# Side-chain replacements in a nanobody against an archease domain-containing protein

Target, an archease domain-containing protein from Fervidobacterium thailandense: MFKDISHTADLAYEVVCRDGEELLKDVIEIVRTHTEFQEEAVRGKNGAKVQKSKRKCYNKLRNLDNVDEDLLFDIVNEIILIIDTGYFPTKVEGTCVYFESRKAVCRLKALTYHMLTIEKEGDNFRIRMVFDV

Starting nanobody, numbered sequentially along the chain: QVQLQESGGGLVQPGGSLTLSCAASGYTFGPLYDGWFRQAPGKENEGVAAILFLNGGETYADSVKGRFTISRDNAKDTVYLRMNSLKPEDTAIYYCASKGYNDISGSYQMYWGQGTQVTVSS

All structures and binding outcomes described here were computed, not measured.

## Round 1: Y33→N, T59→L and Y108→F

With one replacement in each CDR, the nanobody was far less likely to bind, by the model, than the starting design, which remained the reference. Y33 had rested against target L81 and hydrogen-bonded to D84, T59 had hydrogen-bonded to target K54, and Y108 had lain against target A110. The variant could not be placed reliably. Losing the tyrosine ring at 33 or the hydroxyl at 59 may have contributed.

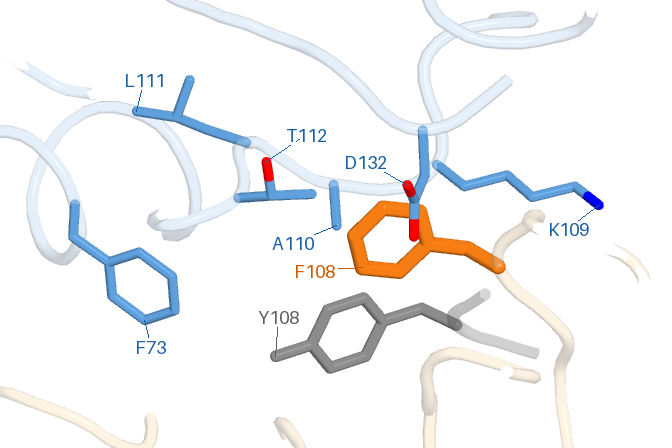
Y108→F, with the variant laid onto the earlier design's pose, near target F73, K109, A110 and D132 (old side chain gray, new one orange, target residues blue). Here and below, any dashes link polar atoms that lie close in one sampled model; the text goes by what most predictions agree on, which may be fewer bonds.

## Round 2: N55→Y, S105→G and Y108→P

The model rated this combination far less likely to bind, and it was dropped. N55 in CDR2 and S105 in CDR3 had only grazed the target, whereas the backbone of Y108 had hydrogen-bonded to target D132. Proline lacks an amide hydrogen and constrains the backbone, making it a plausible cause, but no dependable complex emerged to test this.

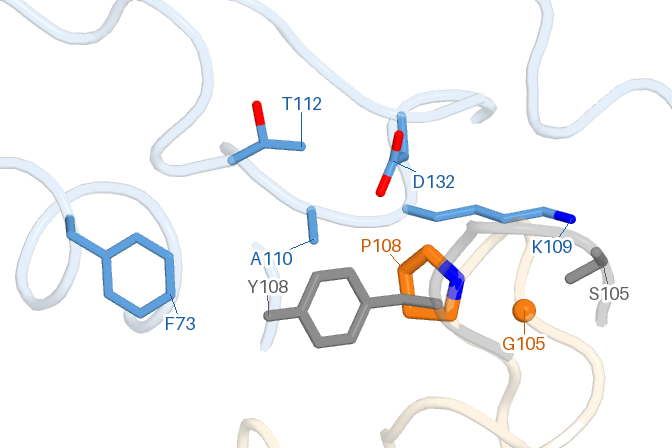
Y108→P and S105→G with target F73, K109, A110 and D132.

## Round 3: I104→L

This CDR3 replacement left the predicted likelihood of binding about the same, and the reference stood. I104 had made a backbone hydrogen bond to target K3, while leucine merely brushed target I5. That bond appeared dispensable.

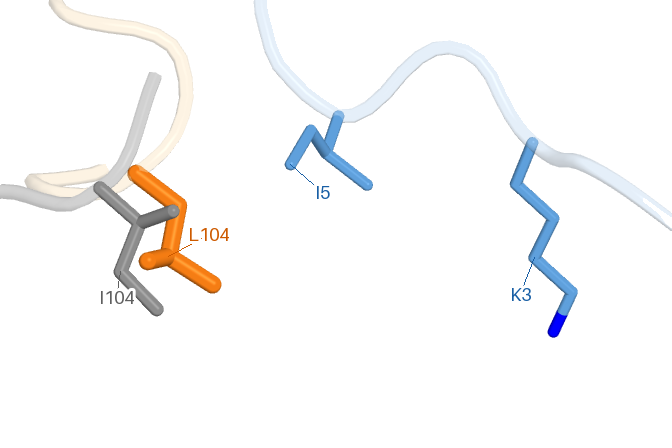
I104→L with target K3 and I5.

## Round 4: L52→T

Threonine at this CDR2 position made binding less likely in the model and was not kept. Leucine had touched both E78 and L81 on a target helix. The shorter, more polar threonine reached only E78, suggesting that nonpolar contact with L81 mattered.

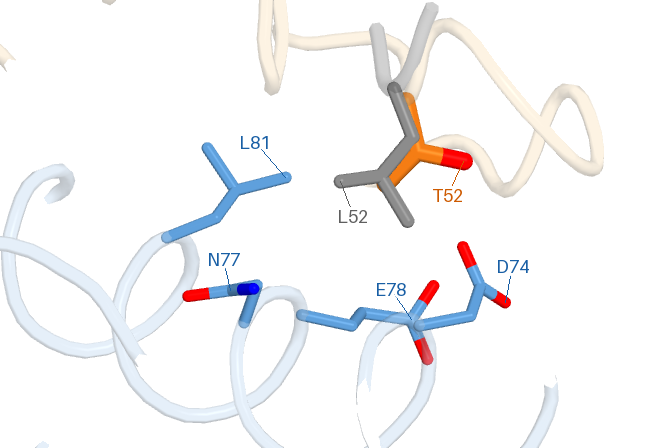
L52→T with target N77, E78 and L81.

## Round 5: L54→V, G106→N and S107→D

Binding became less likely, by the model, so the reference was unchanged. In CDR2, valine gave up leucine's contact with target F73, and nearby E58 lost its backbone hydrogen bond to target K56. In CDR3, N106 found no lasting partner, while D107 formed a salt bridge with target K109. The new charge pair evidently did not offset the other changes.

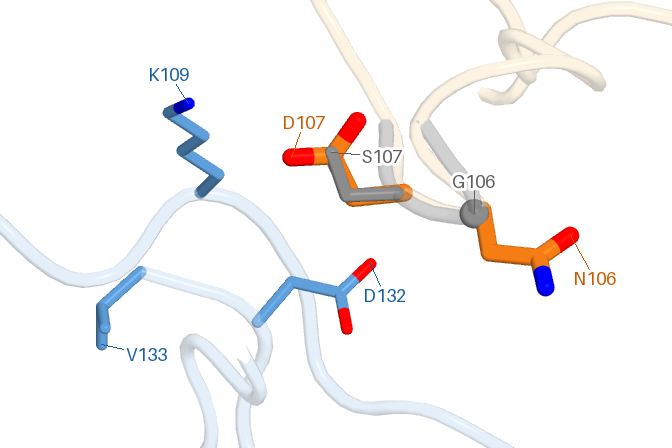
S107→D and G106→N with target K109, D132 and V133.

## Round 6: Y33→L, L54→I and D103→N

This variant, altered in every CDR, was predicted to be far less likely to bind and was discarded. Its position on the target was uncertain. Leucine could not supply Y33's ring or its hydrogen bond to target D84, and isoleucine changed the shape that had met target F73. D103 had scarcely touched the target, so the other two replacements were the likelier causes.

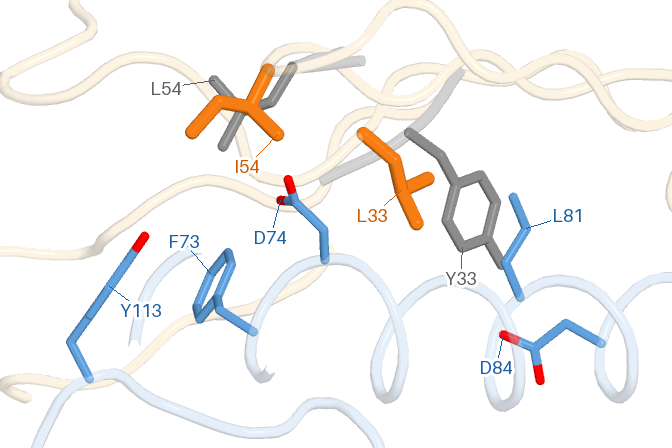
L54→I and Y33→L with target F73, D74, L81 and D84.

## Round 7: L54→H

Histidine in CDR2 made the nanobody far more likely to bind, by the model, and this variant became the reference. Leucine had leaned on target F73. Histidine instead lay against target D70 and D74 and hydrogen-bonded to D74, while neighbouring N55 also settled against D74. A polar ring able to donate a hydrogen bond probably suited this acidic patch better than a hydrocarbon.

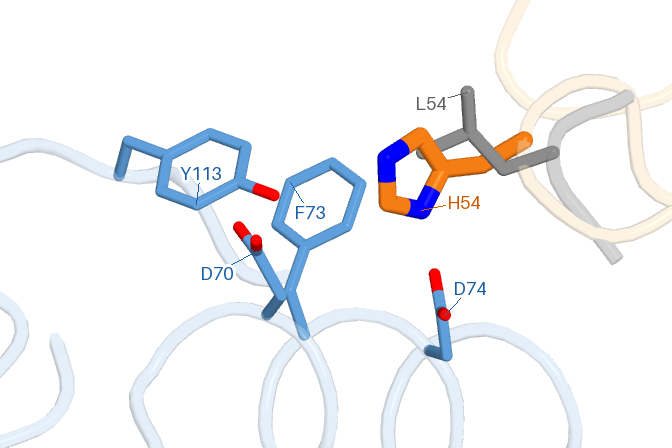
L54→H with target D70, F73 and D74.

## Round 8: M110→Y

The model judged this CDR3 variant far less likely to bind, and methionine stayed. M110 had only skimmed target D84, whereas tyrosine pressed against it and added a hydrogen bond. These contacts did not explain the loss, though the ring may have crowded a residue already engaged by binder Y33 and K99.

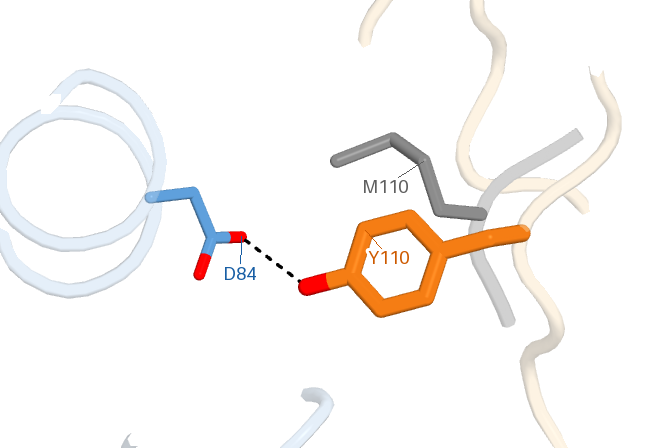
M110→Y with target D84.

## Round 9: L32→F, L52→I and S107→F

These replacements, one per CDR, left the nanobody far less likely to bind in the model, and none was retained. L32 had nestled among target F73, N77 and A110, L52 had met target E78 and L81, and S107 had been marginal. Added bulk or altered branching may have spoiled the fit, but the predicted complex was too uncertain to show where.

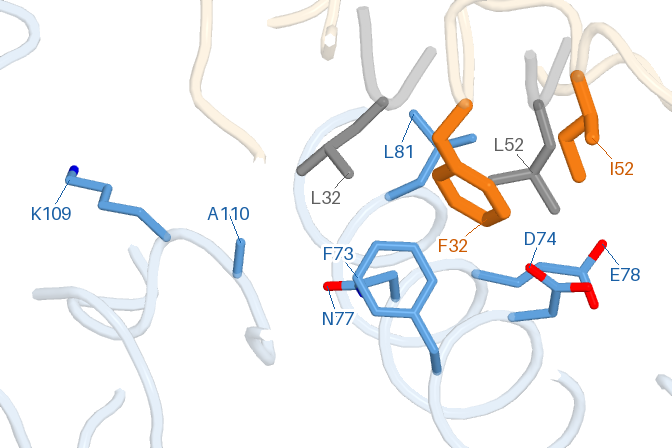
L32→F and L52→I with target F73, N77, E78, L81 and A110.

## Round 10: Y33→F, L52→F and K99→R

Predicted binding was far less likely, and the reference held. No trustworthy arrangement was found. Y33 in CDR1 had hydrogen-bonded to target D84, and K99 in CDR3 had formed a salt bridge with it and a hydrogen bond to the backbone of target K109. Removing the hydroxyl and reshaping the cation may together have upset this network, or a rigid ring at 52 may have fitted poorly against the helix.

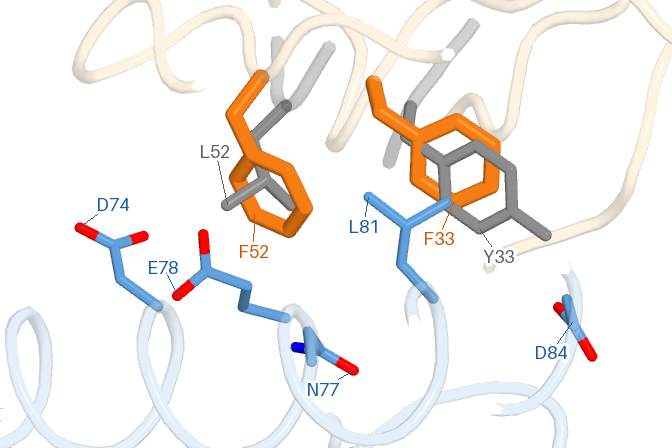
L52→F and Y33→F with target E78, L81 and D84.

## Round 11: L52→M and G57→S

This CDR2 pair was more likely to bind, by the model, and became the new reference. Methionine kept leucine's contacts with target E78 and L81 and extended to N77, as a long, flexible chain can. Serine hydrogen-bonded to target E78, which glycine had hardly reached. Either gain could have outweighed the loosening of binder N55 from target D74.

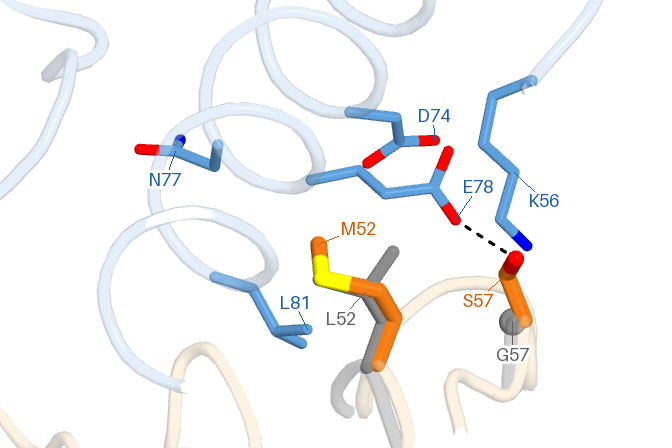
L52→M and G57→S with target K56, N77, E78 and L81.

## Round 12: L32→G and Y108→F

The modelled likelihood of binding fell sharply, and both replacements were set aside. In CDR3, F108 preserved the contact with target A110 and the backbone bond to D132. In CDR1, glycine lost leucine's hold on target F73, N77 and A110, although binder P31 now touched F73. More distant contacts with target K56, I82 and Y87 also disappeared. The missing leucine seemed the likelier cause.

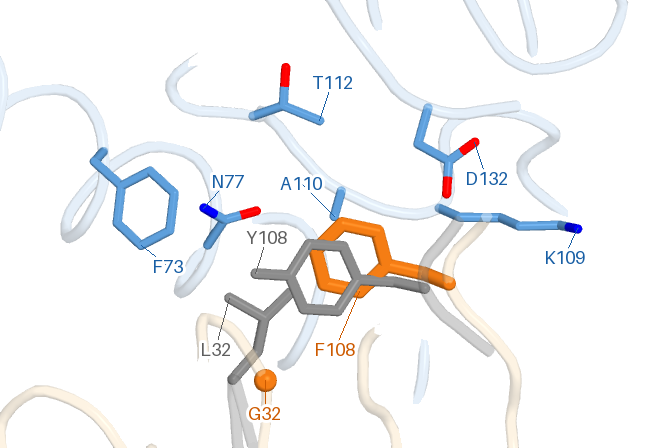
Y108→F and L32→G with target F73, N77, A110 and D132.

## Round 13: H54→R, N55→T and S107→K

Together these made binding more likely in the model, and all were carried into the reference. In CDR2, arginine turned histidine's hydrogen bond with target D74 into a salt bridge and also lay along D70 and F73, its long chain and positive tip matching an aromatic and acidic surface. T55 sat closer against D74 than asparagine had. In CDR3, K107 touched target D132, as serine had. The CDR2 changes offered the clearer explanation, though neither was tested alone.

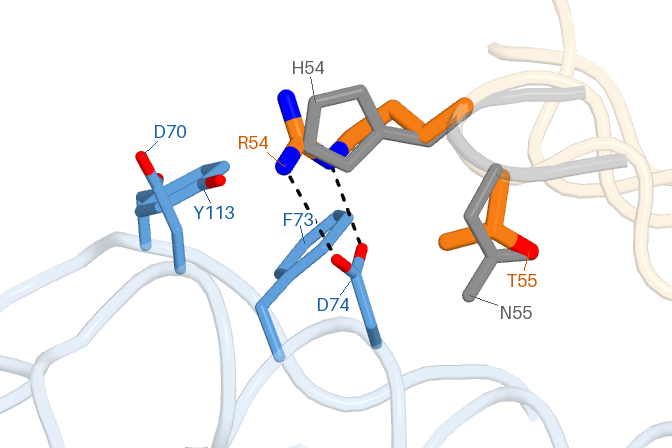
H54→R and N55→T with target D70, F73 and D74.

## Round 14: K107→L

By the model, leucine here in CDR3 was about as likely to bind as lysine, which was retained. Both rested against target D132, suggesting that the positive charge added little.

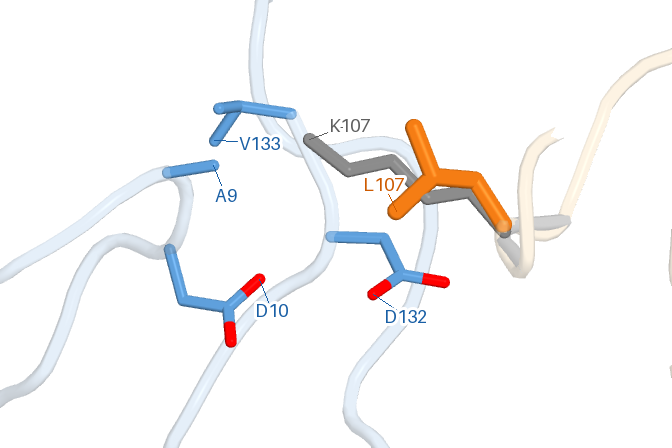
K107→L with target D10, D132 and V133.

## Round 15: S57→N and E58→D

Predicted binding hardly changed with this CDR2 pair, and the reference stayed. N57 kept serine's hydrogen bond to target E78 but not the one to K56, which the backbone of D58 engaged instead. Binder T59 slipped away from target K54. The gains and losses apparently balanced.

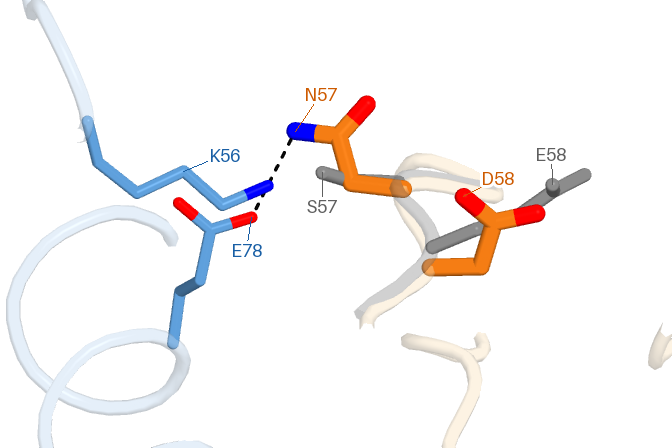
S57→N and E58→D with target K56 and E78.

## Round 16: F29→E, Y33→W and K107→S

The model found this variant about as likely to bind as the reference, and it was not adopted. In CDR1, position 29 had no stable target contact before or after. W33 still covered target L81 and D84 but lacked tyrosine's hydrogen bond, so a large ring may have sufficed. In CDR3, S107 loosened the contact with target D132. Elsewhere, binder T59 gained a hydrogen bond to target K54, while L32 lost touch with target A110.

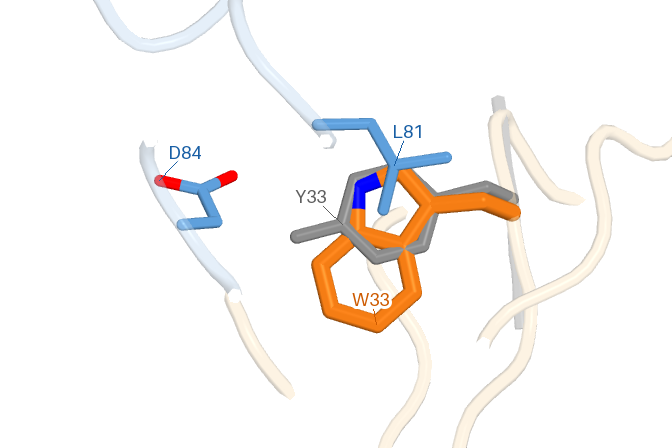
Y33→W with target L81 and D84.

## What the predictions favored in a binder

The best design was the reference from round 13, carrying L52→M, L54→R, N55→T, G57→S and S107→K. By the model, it was far more likely to bind than the starting nanobody, and its interface was predicted with confidence.

Final sequence: QVQLQESGGGLVQPGGSLTLSCAASGYTFGPLYDGWFRQAPGKENEGVAAIMFRTGSETYADSVKGRFTISRDNAKDTVYLRMNSLKPEDTAIYYCASKGYNDISGKYQMYWGQGTQVTVSS

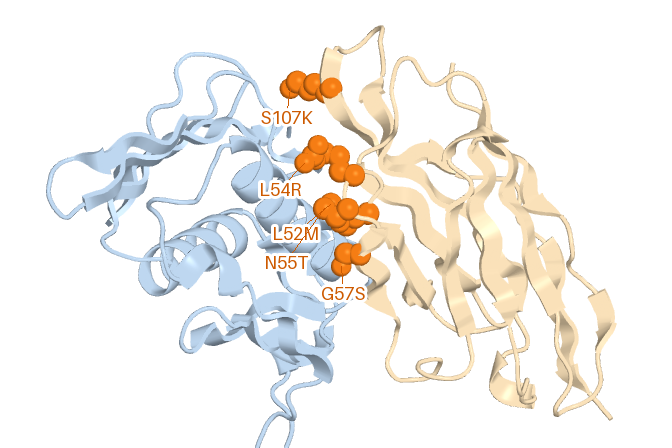
The whole final complex, with the target pale blue, the binder pale orange and the side chains that differ from the start as orange spheres.

The predictions favored CDR2 side chains that complemented the acidic helical surface of the target. The clearest case was a hydrogen-bond donor or cation at binder position 54, histidine or arginine, facing target D70 and D74. The best design also had a flexible nonpolar chain at 52 reaching target L81, threonine at 55 against target D74, and a small donor at 57 for target E78.

The retained core comprised L32 among target F73, N77 and A110, a large aromatic at 33 over target L81 and D84, K99 paired with D84, and Y108 against target A110 and D132. Framework residues F37, Y60 and D62 extended the interface to target T85, K54 and Y87. Positions 29, 104 and 107 appeared more tolerant.

The model disfavored threonine at 52 and tyrosine at 110, each tested alone. Glycine or phenylalanine at 32, smaller side chains at 33, arginine at 99 and proline at 108 also looked best avoided, though they were tried only in combinations. An added hydrogen bond or salt bridge did not by itself ensure better predicted binding.